# A nanobody against a NifU domain from Thiopseudomonas alkaliphila

The surface this nanobody covers takes in a loop near the target's N terminus, the helix that follows it, and helices and loops from farther along the chain. The target is the NIF system FeS cluster assembly NifU N-terminal domain-containing protein of Thiopseudomonas alkaliphila, and the sequence may represent just one domain. No experiment stands behind the structures or binding outcomes here; all are computed predictions.

Target sequence: MGHAMPTPTTINALQLTKHYAAQVRRDKTLTLEPPNSLLRTELQVPDVPGTQLTLEAHIVKGKLQALGYRIRSCSLGQAALGILLQYHQGLTLAQLTQAQQQLTDVLAGTLTDVSQLIWPELALFADAVTLTERHPVALLPFNGLIQLFTQAQTQELSANPSLT

Starting nanobody: QVQLQESGGGLVQAGGSLRLSCAASAAIFRNYPMGWYRQAPGKERAAAAAALLNGDTLAADSVKGRFTISRDNAKNTVYLQMNSLKPEDTAVYYCAALRLGSRYKEYWGQGTQVTVSS

A model of the two together, with the target as the first chain:
Amino acid sequence: MGHAMPTPTTINALQLTKHYAAQVRRDKTLTLEPPNSLLRTELQVPDVPGTQLTLEAHIVKGKLQALGYRIRSCSLGQAALGILLQYHQGLTLAQLTQAQQQLTDVLAGTLTDVSQLIWPELALFADAVTLTERHPVALLPFNGLIQLFTQAQTQELSANPSLT
Amino acid sequence: QVQLQESGGGLVQAGGSLRLSCAASAAIFRNYPMGWYRQAPGKERAAAAAALLNGDTLAADSVKGRFTISRDNAKNTVYLQMNSLKPEDTAVYYCAALRLGSRYKEYWGQGTQVTVSS
């Protein structure tokens, strides 16, 4: 991974956004045994043509163990996935839902105190408040992974009816 | 009140080493990527190295391979290990909490002088 510092005199939110976006530039495909234990979803943003996301996940007992991805999006979507990736080990649906709601609130301009964020890097999206057309792109990786957690819960309930 | 405090600067001969330290308040250290900037005489302040919250590090091309930044989470301290020092590294070194977005505060230390003699 290239972690070279930019030549400019400062490190700012744009450069940090590019750093996180670069983490997901190369696709990552999961291989799992048995192969049918892998959860997968494909998503698009209808109003942003060309935005595509494929997510793969291995979720065990409500905790994310592995995350695969292929993303085509602007840098906001790529950075959102990059931040999610750095927190993905052991991630629960509750934590993911909190992060998704907090990102929504940062994008709306209503959450501005970094100390309230479960993941301080979500603050990077405060500069995108006025880019309302891009907000769904930034949320896409979170919403996609929530879908996979929902699939995992449905499979767990079917396999163990006593949890119902 | 001082929220970032540098130490460890001084005079060293070319080829030598120094380690800079920056003690930060817990609130700053926990929530901000930390970095080192430097300002050589007659030049603009420039980023030298940064340590992100996830442990990733960034370094300017001019110091890559010679400077290593690290974090000690137990002490809320970030370090800059400077090896193979050159006279061109002579500068005031500033610890900084990197700005995450235009709406967030920027925090700087007071600076520590590093002088590399030939």
């Amino acid at each position: 991974m290239g972690h070279a510092m930019p030549t400019p005199t400062t490190i700012n939110a744009l450069q940090l956004t590019k750093h996180y976006a670069a983490q997901v530039r190369r696709d990552k495909t999961l291989t799992l045994e048995p192969p049918n234990s892998l959860l997968r979803t494909e998503l698009q943003v209808p109003d942003v043509p060309g935005t595509q996301l494929t997510l793969e996940a291995h979720i065990v007992k409500g905790k994310l163990q592995a995350l695969g991805y292929r993303i085509r999006s602007c840098s906001l979507g790529q950075a959102a996935l990059g931040i999610l990736l750095q927190y993905h080990q052991g991630l629960t649906l509750a934590q993911l839902t909190q992060a998704q709601q907090q990102l929504t609130d940062v994008l709306a301009g209503t959450l501005t105190d970094v100390s309230q964020l479960i993941w301080p890097e979500l603050a990077l999206f405060a500069d995108a408040v006025t880019l309302t057309e891009r907000h769904p792109v930034a949320l896409l990786p979170f919403n996609g992974l929530i879908q996979l957690f929902t699939q995992a819960q449905t499979q767990e309930l079917s396999a163990n009816p006593s949890l119902t | 009140q001082v929220q970032l405090q540098e130490s460890g600067g001084g005079l060293v001969q070319a080829g030598g080493s120094l380690r800079l330290s920056c003690a930060a308040s817990a609130a700053i250290f926990r929530n901000y990527p930390m970095g080192w900037y430097r300002q050589a005489p007659g030049k603009e302040r420039a980023a030298a190295a940064a340590a992100l919250l996830n442990g990733d590090t960034l370094a300017a091309d001019s110091v890559k391979g010679r400077f290593t930044i690290s974090r000690d989470n137990a002490k809320n301290t970030v370090y800059l290990q400077m090896n193979s020092l050159k006279p061109e590294d002579t500068a005031v070194y500033y610890c900084a909490a990197l700005r995450l977005g235009s709406r967030y505060k920027e925090y700087w230390g007071q600076g520590t002088q590093v002088t590399v003699s030939s």

Numbering runs sequentially along each chain, without an antibody scheme. Every substitution is made in the binder, on the best design so far, and is judged against that design.

## CDR2 and the target's N-terminal segment

Round 1. Where L52T is made, the binder's predicted affinity is preserved. Leu52 in CDR2 rests against the target's His19, while the shorter threonine only grazes Leu16, His19 and Tyr20. Elsewhere, binder Ala50 and Leu58 settle against target Ile11, and binder Arg103 against target Thr112, which may offset the looser fit. The substitution is not kept.

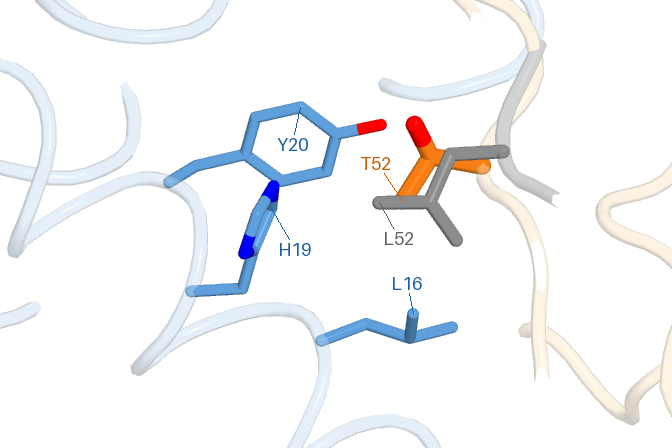
L52T beside target Leu16, His19 and Tyr20, with the old side chain gray, the new one orange and target residues blue. These views use one predicted model apiece and draw its polar contacts as dashes; a bond that most other predictions lack is treated as absent in the text.

Round 2. Model output for L58I with L98Y: impaired binding to the target. Beforehand, Leu58 in CDR2 touches target Met5, and Leu98 in CDR3 lies against target Ile11. The variant has no reliable pose from which to read new contacts. A bulky tyrosine might crowd Ile11, but this round cannot separate the two changes, and both are dropped.

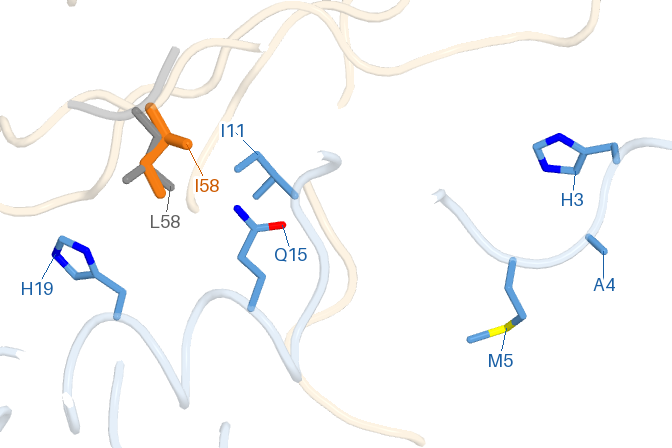
L58I with target His3, Ala4, Met5, Ile11, Gln15 and His19.

## The CDR3 edge

Round 3. The binder bearing Y104S is predicted to stick to the target better than the best design so far. Tyr104 in CDR3 spreads across target Thr112, Val114, Ala123 and Ala126, whereas serine just brushes Val114. Binder Arg103 now lies against Thr112 and Ala126, and Leu58 reaches target Ile11, although Leu100 loses contact with target Ala123. Removing the ring may let the loop settle more comfortably, so a side chain with extensive contacts is not necessarily helping. Y104S is carried forward.

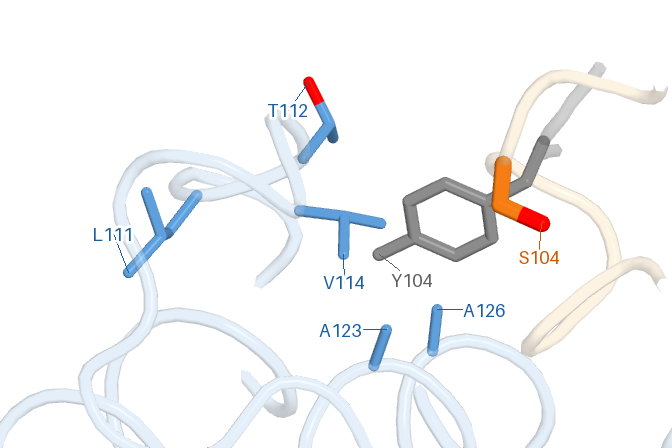
Y104S with target Leu111, Thr112, Val114, Ala123 and Ala126.

## Contacts across the three CDRs

Round 4. Where L52F is made, predicted affinity falls sharply. In the current design, Leu52 fits against target Leu16 and His19; with phenylalanine, the binder cannot be placed with confidence. The rigid ring is probably too large for a space that accepts leucine or threonine. Leucine stays.

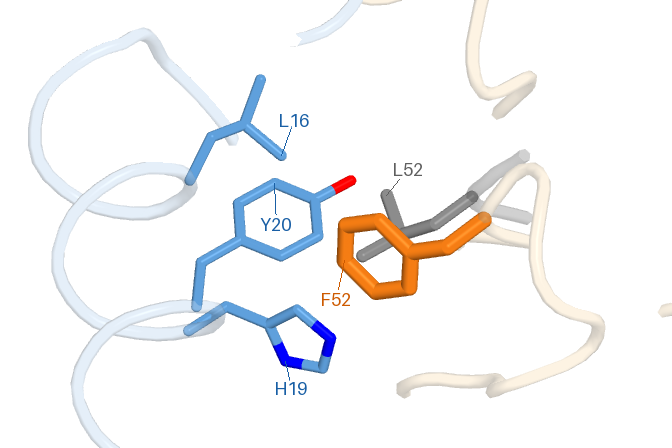
L52F with target Leu16, His19 and Tyr20.

Round 5. Model output for Y32W with G101V: severely impaired binding. Tyr32 in CDR1 only skims target Val114, and Gly101 in CDR3 sits in light contact with target Ala13, Ala123, Leu124 and Asp127. No trustworthy pose emerges for the variant. Both changes add bulk, and replacing glycine also restricts the backbone, so either could be responsible. Neither is kept.

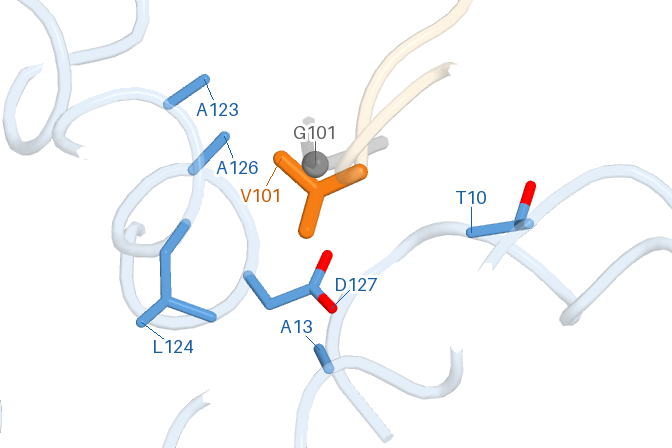
G101V with target Thr10, Ala13, Ala123, Leu124, Ala126 and Asp127.

Round 6. The binder bearing R103S is expected to hold the target about as well as the best design so far. Arg103 in CDR3 lies along target Thr112 and Ala126, and serine retains only the Thr112 contact. Neither the positive charge nor the long reach appears essential, but with no gain, arginine remains.

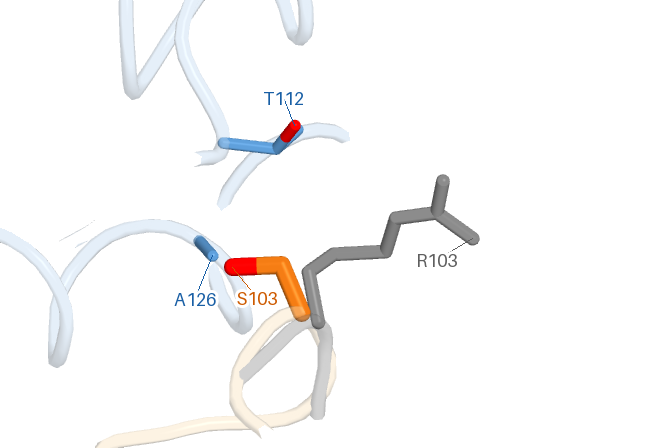
R103S with target Thr112 and Ala126.

Round 7. Where L58I is made alone, modelled affinity holds steady. Leucine and isoleucine both nestle against target Ile11, as suits two greasy side chains of equal size. This shifts suspicion for round 2 toward L98Y, although that substitution is not tested alone and the background has since changed. Leu58 stays.

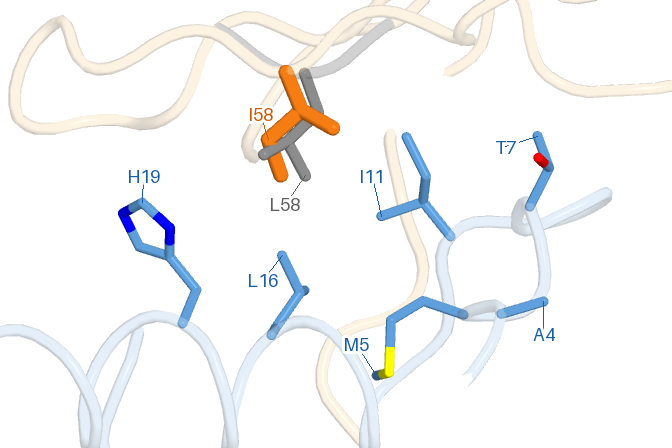
L58I with target Ala4, Met5, Thr7, Ile11, Leu16 and His19.

Round 8. Model output for A50T: much weaker binding. Ala50 in CDR2 makes only glancing contact with target Ile11, and the threonine variant yields no dependable pose. Such a light contact does not explain the loss by itself; perhaps there is no room for a branched, polar side chain. Alanine is retained.

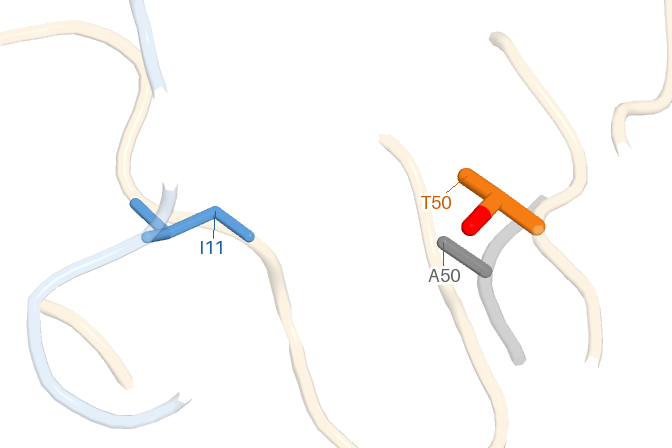
A50T beside target Ile11.

Round 9. The binder bearing L52S is predicted to stick far less well than the best design so far. Serine is too short to be likely to reproduce leucine's contacts with target Leu16 and His19, and the variant's pose is uncertain. Position 52 therefore seems to need moderate size and some nonpolar surface: threonine, tolerated in the starting design, has a methyl group that serine lacks, while phenylalanine overshoots. Leucine again stays.

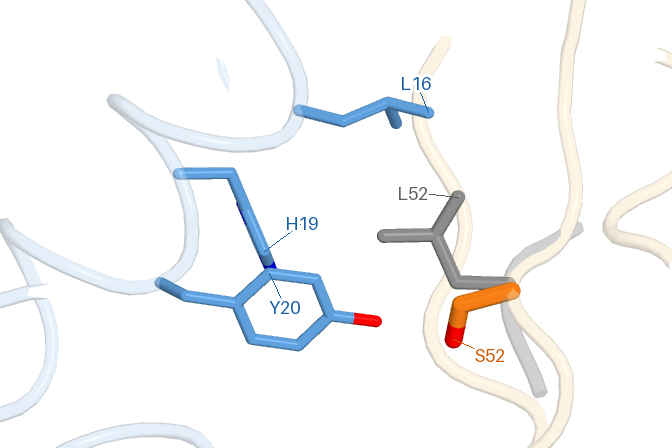
L52S, laid onto the earlier design's pose, with target Leu16, His19 and Tyr20.

## Around the target's Pro120

Round 10. Where L53E and R99G are made together, computed affinity drops steeply. Leu53 in CDR2 leans on target Pro120 and Glu121, while Arg99 in CDR3 scarcely reaches target Leu16. The variant has no convincing pose. A glutamate could be repelled by Glu121, and a glycine could loosen CDR3, but their effects cannot be told apart. Both are discarded.

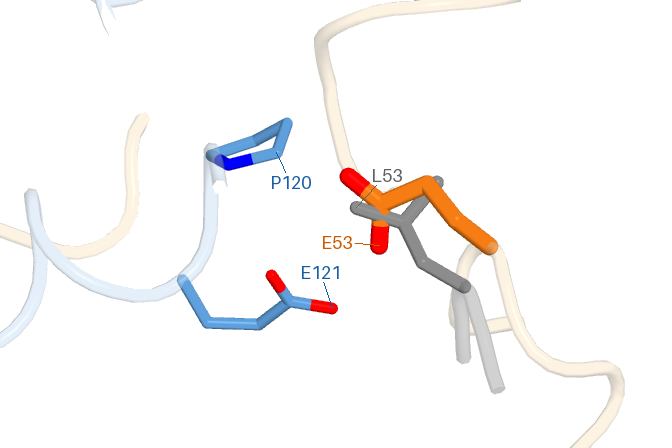
L53E with target Pro120 and Glu121.

Round 11. Model output for L100I: weaker binding. Leu100 in CDR3 presses against target Pro120 and Leu124, and its backbone hydrogen-bonds to that of Leu124. The isoleucine variant cannot be positioned reliably. Isoleucine is just as hydrophobic but branches closer to the backbone, which suggests that shape matters here. It is not adopted.

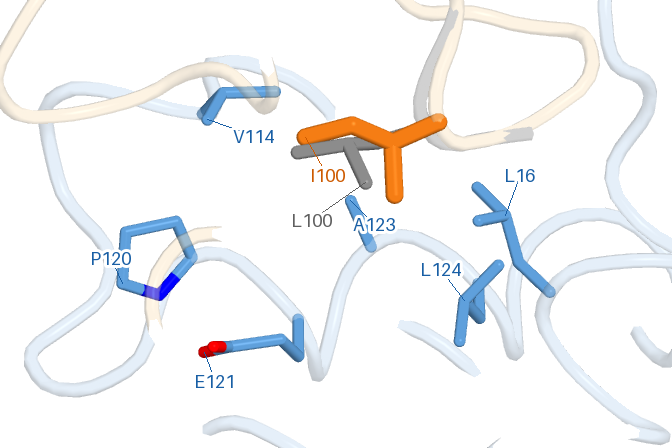
L100I with target Leu16, Val114, Pro120, Glu121, Ala123 and Leu124.

Round 12. The binder bearing L100P is expected to bind far more weakly than the best design so far. Again no pose is secure. Proline lacks leucine's reach toward target Pro120 and Leu124, constrains the loop and has no backbone NH to donate. Both replacements plausibly disturb a close fit of side chain and backbone, so Leu100 remains.

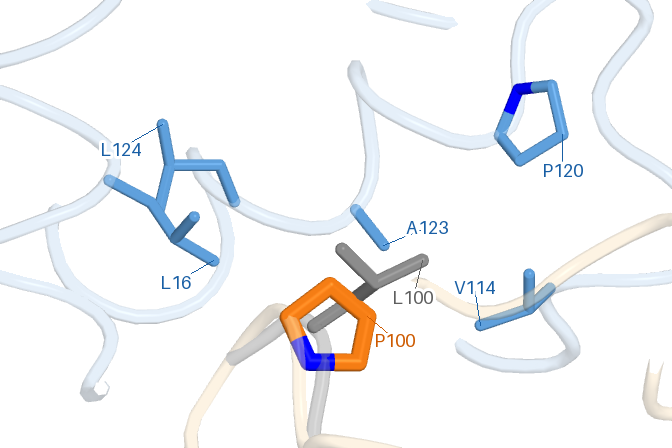
L100P with target Leu16, Val114, Pro120, Ala123 and Leu124.

Round 13. Where N31R and A59L are made together, predicted affinity climbs greatly. Asn31 in CDR1 only brushes target Val114, Ser115 and Pro120. Arginine lies against Ser115 and Pro120 and hydrogen-bonds to the backbone of Val114, Ser115 and Leu117; its long side chain ends in donors well suited to exposed carbonyl oxygens. Position 59 in CDR2 has no lasting target contact as either alanine or leucine. The contacts point to arginine, but neither change is isolated, and leucine could act indirectly. Both are carried forward.

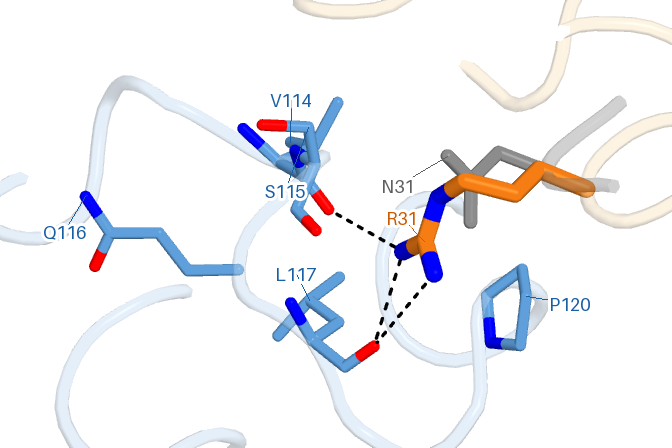
N31R with target Val114, Ser115, Gln116, Leu117 and Pro120.

## The polar rim of the interface

Round 14. Model output for N54K: improved binding to the target. Asn54 in CDR2 touches and hydrogen-bonds to target Gln86. Lysine gives up that bond but stretches along both Gln86 and Tyr87, while binder Asp56 takes up hydrogen bonding to Gln86. The gain may come from broadening the contact while keeping the glutamine partnered. N54K joins the design.

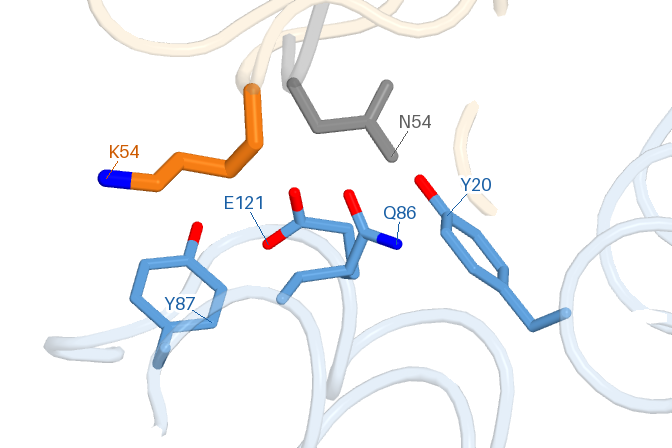
N54K with target Tyr20, Gln86, Tyr87 and Glu121.

Round 15. The binder bearing S102Y and R103Y is predicted to bind about as well as the best design so far. Ser102 in CDR3 hydrogen-bonds to target Asp127 through both backbone and side chain, and tyrosine keeps only the backbone bond. Tyr103 covers target Thr112 and Ala126 as arginine does. The backbone bond between binder Leu100 and target Leu124, absent from the best design so far, also reappears. Gains and losses may cancel, and the pair is not kept.

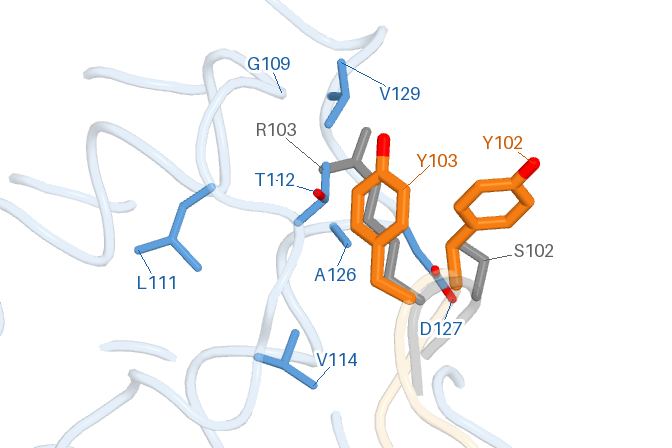
S102Y and R103Y with target Gly109, Leu111, Thr112, Val114, Ala126, Asp127 and Val129.

Round 16. Where D56G is made, predicted affinity slips. Asp56 in CDR2 sits against target His19 and hydrogen-bonds to it and to Gln86, whereas glycine makes no stable contact. Losing the carboxylate that links these two target helices is the likely cause. Aspartate stays.

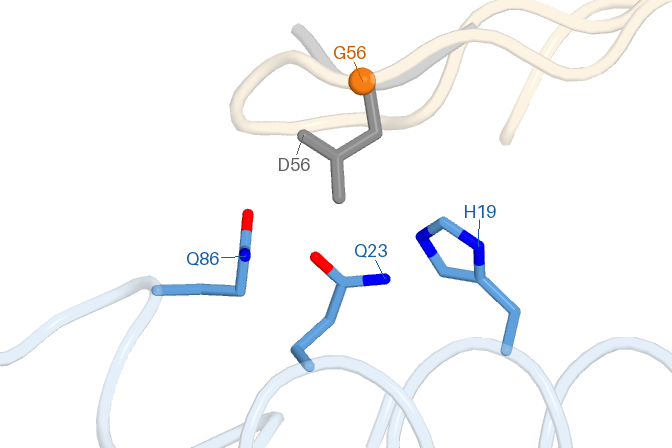
D56G with target His19, Gln23 and Gln86.

## The assembled interface

The best design overall comes from round 14 and carries N31R, N54K, A59L and Y104S. It is predicted to bind far better than the starting nanobody, and its interface is modelled with confidence.

Final sequence: QVQLQESGGGLVQAGGSLRLSCAASAAIFRRYPMGWYRQAPGKERAAAAAALLKGDTLLADSVKGRFTISRDNAKNTVYLQMNSLKPEDTAVYYCAALRLGSRSKEYWGQGTQVTVSS

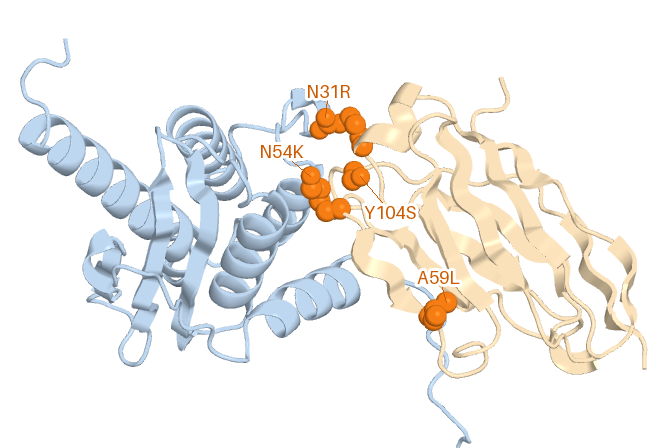
The whole final complex, with the target pale blue, the binder pale orange and side chains that differ from the start as orange spheres.

## What this target wants

The predictions favor closely fitted, medium-sized hydrophobic side chains: binder Leu52 against target Leu16 and His19, and binder Leu100 against target Pro120 and Leu124. Binder Leu53 covers target Pro120 and Glu121, though it is never varied alone. Target Ile11 is held by binder Leu98, by leucine or isoleucine at 58, and by framework Ala47 and Tyr37, the last of which hydrogen-bonds to its backbone.

Around these contacts, the models favor polar side chains with suitable reach. Binder Asp56 bridges target His19 and Gln86, and binder Lys54 extends along target Gln86 and Tyr87. Binder Arg31, introduced together with Leu59, engages the target backbone at Val114, Ser115 and Leu117. Binder position 102 meets target Asp127 through its backbone, position 103 is permissive, and position 104 does better with a small serine than with tyrosine.

The predictions argue against phenylalanine or serine at binder position 52, threonine at 50, isoleucine or proline at 100, and glycine at 56. They also disfavor Y32W with G101V, L53E with R99G, and L58I with L98Y, although those warnings apply only to the pairs.